Student: The target is a bacterial hemerythrin domain-containing protein: MKRHPALVPLSREHHNGLVIAQRLILGRSTNPRSPWPSAAQGQAKRLLLFFQKELQPHFNFEEIELFPRLLEWSTAGAVPWQPLLETLRDDHRVMRRMIDELSIGRDEGMSIQLRSFGEQLRAHIHVEERELFERMQKECSDEQLAEVMQLVSVYADTTGSSCSLEDD

The starting binder is an antibody Fv: VH: QVQLVQSGAEVKKPGSSVKVSCKASGGTFSNYVISWVRQAPGQGLEWMGRITPLLDFTNYAQKFQGRVTITADKSTSTAYMELSSLRSEDTAVYYCARADTSDPGRYYYFAMDVWGQGTAVTVSS VL: DIQMTQSPSSLSASVGDRVTITCRASQSVEDYLSWYQQKPGKAPKLLIYAANKLESGVPSRFSGSGSGTDFTLTITSLQPEDFATYYCQQSNFMGSTFGQGTKVEIK

A model of the two together, with the target as the first chain:
Amino acid sequence: MKRHPALVPLSREHHNGLVIAQRLILGRSTNPRSPWPSAAQGQAKRLLLFFQKELQPHFNFEEIELFPRLLEWSTAGAVPWQPLLETLRDDHRVMRRMIDELSIGRDEGMSIQLRSFGEQLRAHIHVEERELFERMQKECSDEQLAEVMQLVSVYADTTGSSCSLEDD
Amino acid sequence: QVQLVQSGAEVKKPGSSVKVSCKASGGTFSNYVISWVRQAPGQGLEWMGRITPLLDFTNYAQKFQGRVTITADKSTSTAYMELSSLRSEDTAVYYCARADTSDPGRYYYFAMDVWGQGTAVTVSS
Amino acid sequence: DIQMTQSPSSLSASVGDRVTITCRASQSVEDYLSWYQQKPGKAPKLLIYAANKLESGVPSRFSGSGSGTDFTLTITSLQPEDFATYYCQQSNFMGSTFGQGTKVEIK
């Protein structure tokens, strides 16, 4: 299904997340024009920068602006939003805890932490693209998607727009 | 007994910069997370930023982004905070403080369990 | 940035009193909350971390409670050495914020 214009900026951020997740899982980049540090400490620093600049603002937008509106817009007889949104909030909480633990800079277990985060992030983004966004496009009205588009536009302006990572 | 010893008091003119040092002893510096906190006369505590020396990773409070630079030299077990474009409002006592990273049950709370003695910085024309 | 609001800004109390100080976060900080004591001319001293865990060497008359957005520091029997200013602090990977402080004065 073609991604609705209201969701395109979020899906572009998901693409960047998938590139980072793959590099964390593999321990390397397969794109020579966009190198990835070989040492775990360098990789950790790159992940922490990405989380600070892109992931945390993305998670906050979803939790503060997007998810509450989906709950308000729920219709009688439709599949409830709450179980999916709770799962996604839980994913965000787990990933924040993983970042907090990584950020203290302890060397032992760092490579395992990096791979685990990559796997968690990849799985999370797949659920958002394949379940959350697909369901929004199927079930939200044109008026509701227009409201989402405005919210995403404000969010994108305040975060200084996306920085695309080159594909692997 | 971990100790943090800061550089001495400074008097600065508006528009200049100040660089405060914070030397650690009695522990393993690469396991520390060092924060900088200031306190203007009669005012509360204000967090400025933090460094994780092992990763050379910094976080800055939004208010100081662009004016503050926090660094660490692992070979001398010393953290530094440099504040540029000084104004009279920057007159304060500047503290460094360590978060203990040795206990898995507490370290990601970033609680500051050891503090330096403070460095008075006065900005006046 | 997360805003931390303490109440009250100041209070007067006598030795032996029970003192309660509250701290409210503008958004959930889970249990990432610490409490500090500061006496005039001195650096702050950590009392409580993880909302309710007492730092080593801190008297058991100090206790912390709460999670999410609402937190409380309690002193169950105020001692002469407890007259000080108290600060809450949230802190995680993204950064940190102190409350504005609560001054506890002798009555």

How does it sit?

Tutor: It lies across a mostly helical face. With each chain numbered sequentially, VH CDR-H2 covers target Gln41 to Leu49, and CDR-H3 covers Arg97 to Arg106. VL CDR-L1 meets target Arg97 and Asp100, while VL Phe93 in CDR-L3 nestles among Leu48, Phe51, Gln52, Ile99, Asp100 and Ser103. Structures and effects alike are computed, not measured: each comparison with the running best reflects how a model rates the predicted interface.

Student: What does the first step, VH Asp56Thr with VL Phe93Trp, do?

Tutor: It is expected to hurt badly, leaving no reliable pose. Threonine cannot keep Asp56's salt bridge to target Lys45, and tryptophan may be too bulky for Phe93's niche. Either could be responsible.

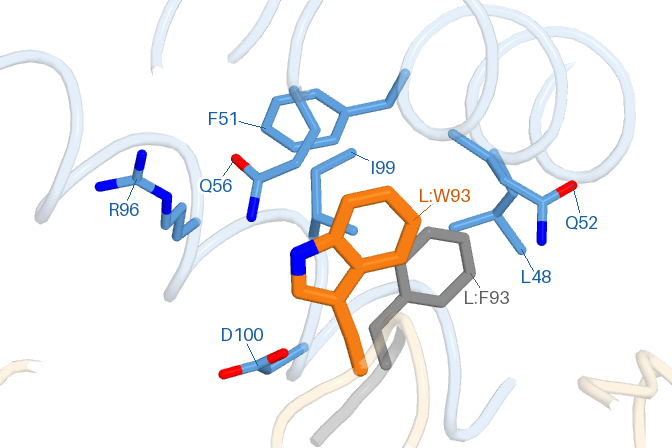
VL Phe93Trp near target Leu48, Phe51 and Asp100, with the old side chain gray, the new orange and target residues blue. In every panel, a dashed line is a polar contact in that particular model; the text goes by what most predictions agree on, which may be fewer bonds.

Student: What about VH Thr52Arg and Phe57His, both in CDR-H2?

Tutor: These are also expected to hurt greatly, and the model cannot place the antibody with confidence. Thr52 hydrogen-bonds to target Ser103's backbone, where a long arginine may not fit. Phe57 rests against target Leu48 and Leu49, which probably suit polar histidine less well.

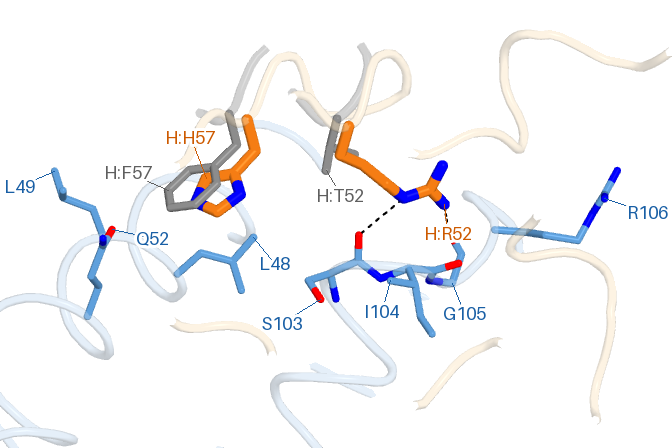
VH Thr52Arg and Phe57His near target Leu48, Leu49 and Ser103.

Student: And VH Thr58Arg with VL Phe93Leu?

Tutor: Expect them to hurt severely, again with no dependable pose. Thr58 only grazes target Gln52, whereas Phe93 is deeply engaged. Leucine may underfill the ring's space, though the added arginine could also be at fault.

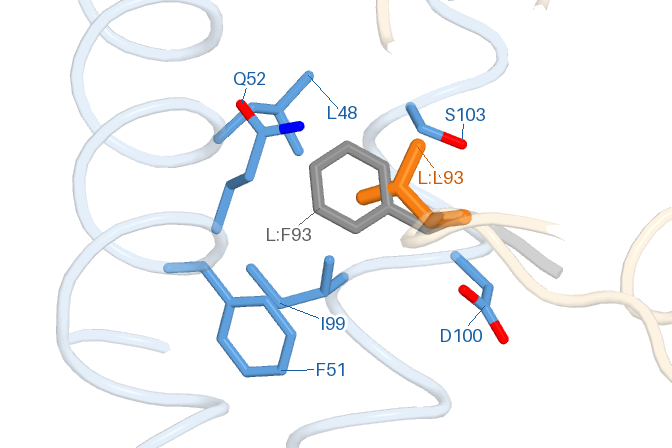
VL Phe93Leu among target Leu48, Phe51, Gln52 and Ile99.

Student: How does VH Thr58Tyr fare alone?

Tutor: It is expected to hurt. Tyrosine still just brushes target Gln52, and VL Met94 loses contact with target Phe51. The larger ring may disturb its neighbours while adding nothing.

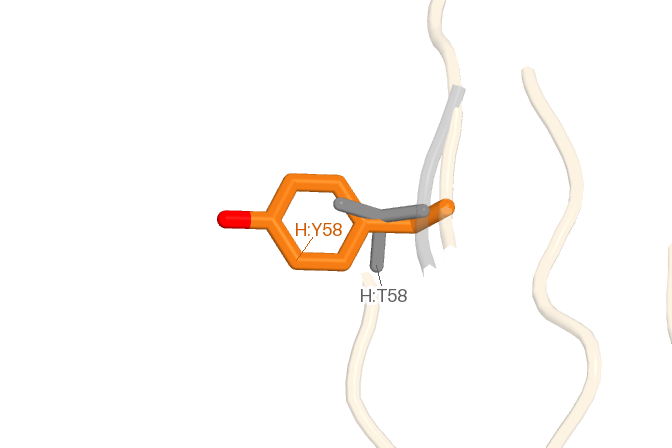
VH Thr58Tyr, with no target residue near enough to draw.

Student: What happens with VH Phe57Asp?

Tutor: This substitution alone is expected to hurt heavily, and the pose becomes uncertain. A small, charged side chain replaces the ring covering target Leu48 and Leu49, suggesting that this patch needs a hydrophobic partner.

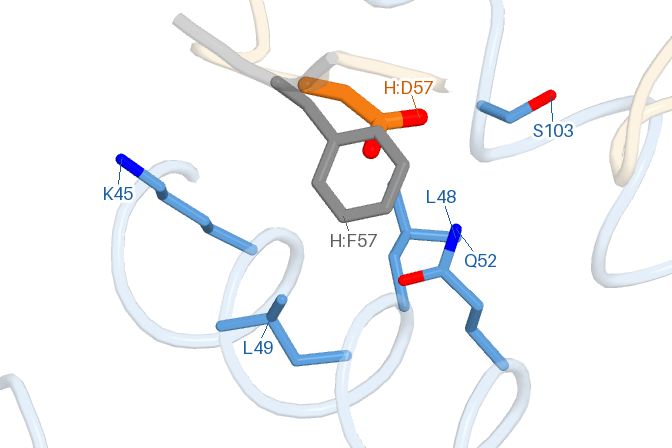
VH Phe57Asp, laid onto the earlier design's pose, near target Lys45, Leu48 and Leu49.

Student: And VH Phe57Lys with VL Asn92Tyr?

Tutor: The pair is expected to hurt a great deal, with no convincing pose. Lysine puts a charge by those same leucines, near the target's positive Lys45. That fits the aspartate result, but replacing Asn92, which skims target Asp100, may contribute.

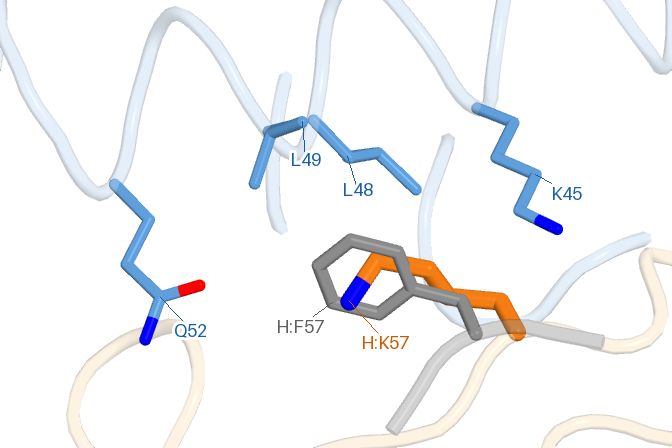
VH Phe57Lys beside target Lys45, Leu48 and Leu49.

Student: What does VH Thr101Pro do in CDR-H3?

Tutor: It is expected to make little difference. Proline keeps the packing against target Ile104 but loses the backbone hydrogen bond to Arg106, which therefore seems dispensable. The starting design remains the running best.

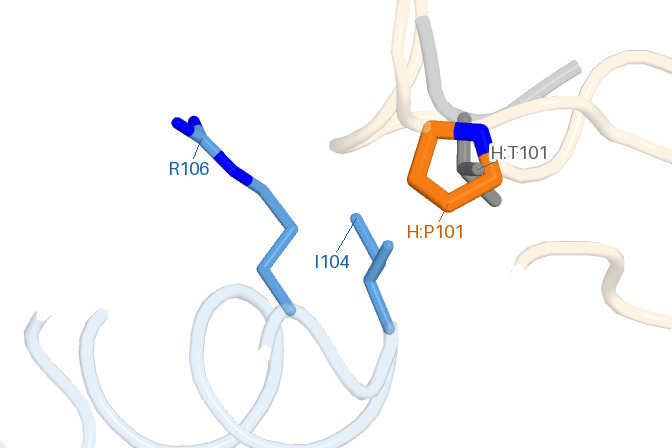
VH Thr101Pro next to target Ile104 and Arg106.

Student: In the same loop, what of VH Ser102Trp with Tyr107Asn?

Tutor: Together they are expected to help, and they enter the running best. Tryptophan, like serine, hardly reaches target Arg106, while asparagine keeps tyrosine's contact with Ile104 but drops Arg106. Elsewhere, VH Leu54 picks up Arg106 and VL Asp31 forms a salt bridge with target Arg97. The benefit may be indirect, and neither substitution can be credited alone.

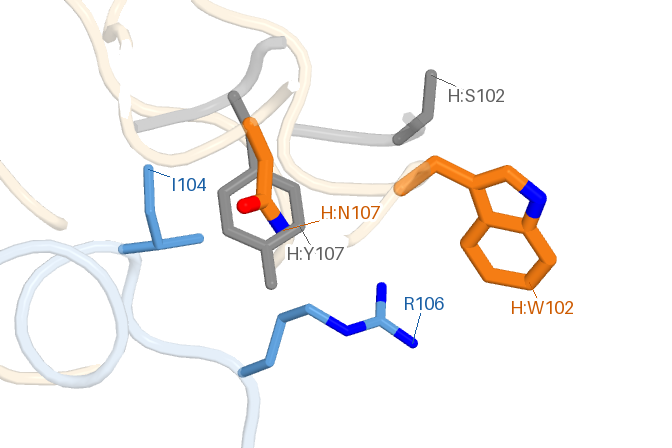
VH Ser102Trp and Tyr107Asn near target Ile104 and Arg106.

Student: Back in CDR-H2, what about VH Leu54Ser with Leu55Tyr?

Tutor: That step is expected to hurt. Serine trades Leu54's packing along the target's Gly105 loop for a backbone hydrogen bond to Gln41. Tyrosine reaches further, to target Ala44, Lys45 and Leu48, and hydrogen-bonds to Leu102's backbone. However, VH Asp56 loses its salt bridge, and VH Thr52 and Thr101 lose hydrogen bonds, perhaps outweighing those gains.

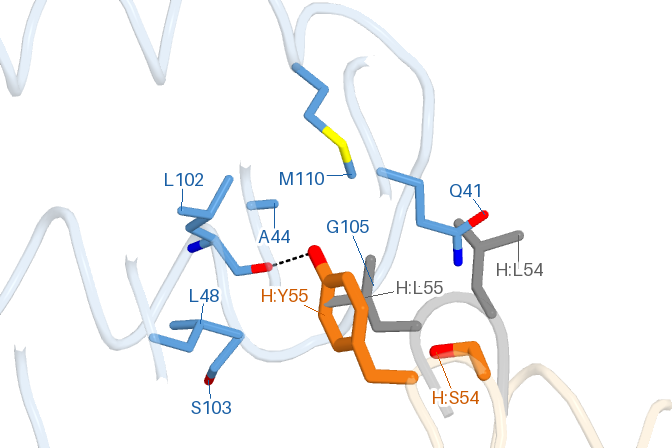
VH Leu54Ser and Leu55Tyr near target Gln41, Ala44, Leu48 and Gly105.

Student: And VH Thr101Asp with Tyr108Gly?

Tutor: They are expected to leave things about level, so neither is kept. Aspartate lets go of target Ile104 and Arg106, glycine gives up most of tyrosine's contact with Arg97, Asp100 and Glu101, and VL Asp31 loses its salt bridge. Neighbours may compensate: VH Asn107 and Tyr109 engage Arg97, and VH Thr52 meets Ile104.

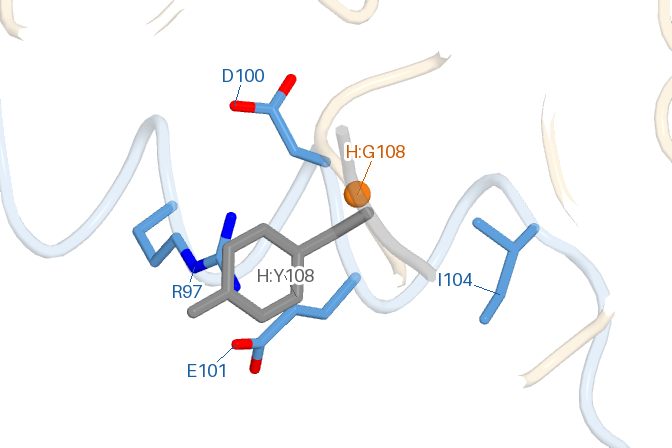
VH Tyr108Gly facing target Arg97, Asp100, Glu101 and Ile104.

Student: What does VL Asp31Tyr do in CDR-L1?

Tutor: The substitution is expected to hurt. The salt bridge to target Arg97 disappears, and tyrosine finds no lasting partner. VH Tyr108 also releases Arg97, and VH Asn107 leaves Ile104. Unlike in the previous step, nothing new takes up the arginine, which may explain the difference.

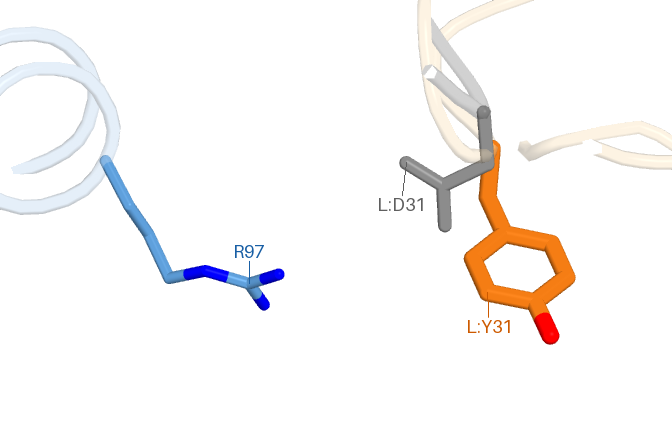
VL Asp31Tyr beside target Arg97.

Student: How about VH Val33Ile in CDR-H1?

Tutor: This one is expected to help, and it joins the running best. Both residues rest against target Ile104, but the extra carbon may improve the hydrophobic fit. VH Tyr108 now reaches Ile104 too, and VH Thr101 hydrogen-bonds to Arg106, although VH Thr52 and Leu54 lose some contacts.

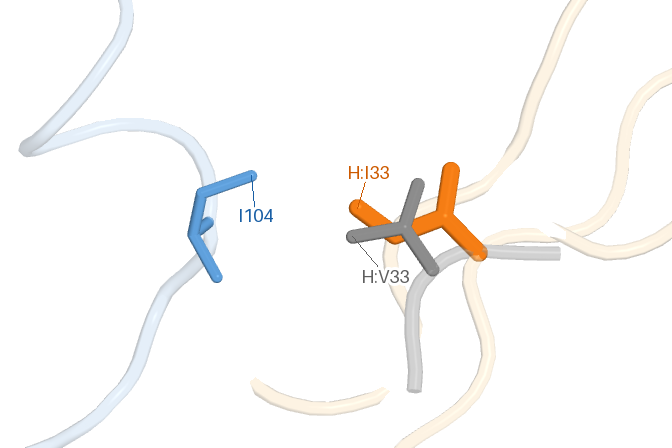
VH Val33Ile against target Ile104.

Student: What comes of VH Thr101Leu with VL Met94Tyr?

Tutor: They are expected to hurt markedly. Leucine loses touch with target Ile104 and Arg106. Tyrosine keeps methionine's contacts with target Gln52 and Gln56 but not Phe51, and VH Tyr108 leaves Arg97 and Asp100. Since position 101 tolerates other changes, losing the flexible methionine is the likelier cause, though it is not isolated.

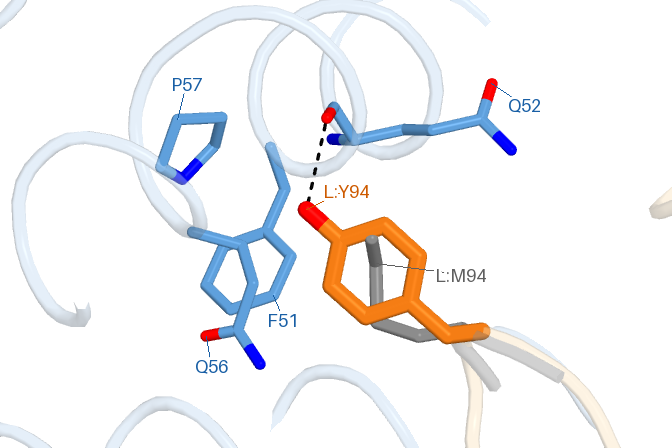
VL Met94Tyr near target Phe51, Gln52 and Gln56.

Student: And VH Leu55Met with VL Tyr32His?

Tutor: The two are expected to help, and both pass into the running best. Methionine keeps target Gln41 and Gly105, leaves Ser103, and extends to Ala44, Lys45 and Leu48. Tyrosine also reaches these, but here VH Asp56 regains its salt bridge, perhaps because methionine is more pliable. Histidine keeps the hydrogen bond to target Asp100 while releasing Arg97, and VH Ile33 slips off Ile104. Either substitution could supply the gain.

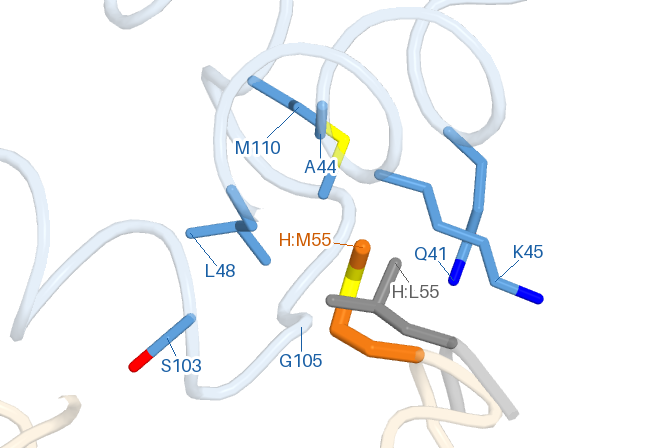
VH Leu55Met alongside target Gln41, Ala44, Lys45 and Leu48.

Student: What about VH Phe57Tyr with Tyr108Phe?

Tutor: Swapping those rings is expected to hurt. Tyr57 hydrogen-bonds to target Gln52 but loses Leu49, and VH Met55 comes off Leu48. Phe108 retains its contacts and adds Ile104, so poorer coverage of the leucines seems the more plausible cause.

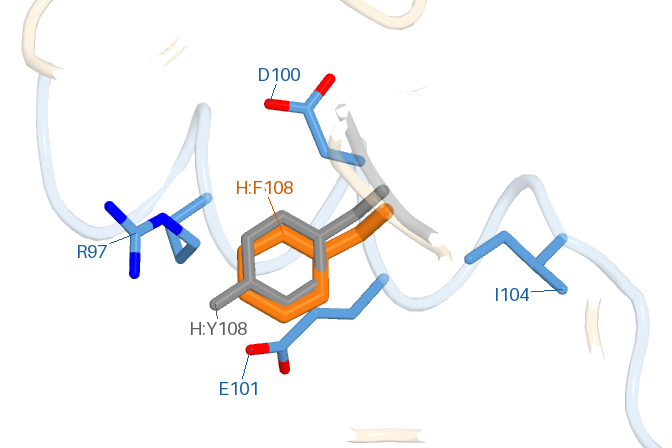
VH Tyr108Phe by target Arg97, Asp100, Glu101 and Ile104.

Student: Which design is best overall?

Tutor: The one carrying VH Val33Ile, Leu55Met, Ser102Trp and Tyr107Asn with VL Tyr32His. Its predicted interface is confident and far better than the starting one. Its sequence is: VH: QVQLVQSGAEVKKPGSSVKVSCKASGGTFSNYIISWVRQAPGQGLEWMGRITPLMDFTNYAQKFQGRVTITADKSTSTAYMELSSLRSEDTAVYYCARADTWDPGRNYYFAMDVWGQGTAVTVSS VL: DIQMTQSPSSLSASVGDRVTITCRASQSVEDHLSWYQQKPGKAPKLLIYAANKLESGVPSRFSGSGSGTDFTLTITSLQPEDFATYYCQQSNFMGSTFGQGTKVEIK

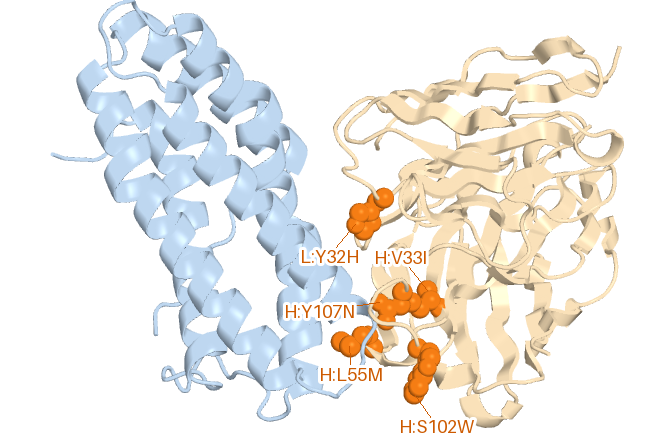
The final complex, with the target pale blue, the binder pale orange and changed side chains as orange spheres.

Student: So what does this target want?

Tutor: The predictions favor hydrophobic cover for target Leu48, Leu49 and Phe51: phenylalanine at VH 57 and VL 93, and flexible methionine at VH 55 and VL 94. Of these, only VH Phe57 is tested alone. Around that core, they favor aspartates at VH 56 and VL 31 for target Lys45 and Arg97, and a hydrogen-bonding ring at VL 32 for Asp100. Isoleucine is preferred to valine at VH 33, near target Ile104, while VH 101 and 108 appear more forgiving.

They disfavor charged or polar replacements at VH 57, tyrosine at VH 58 or VL 31, and probably resizing VL Phe93 or putting a ring at VL 94. New contacts seem worthwhile only when the rest of the interface can accommodate them.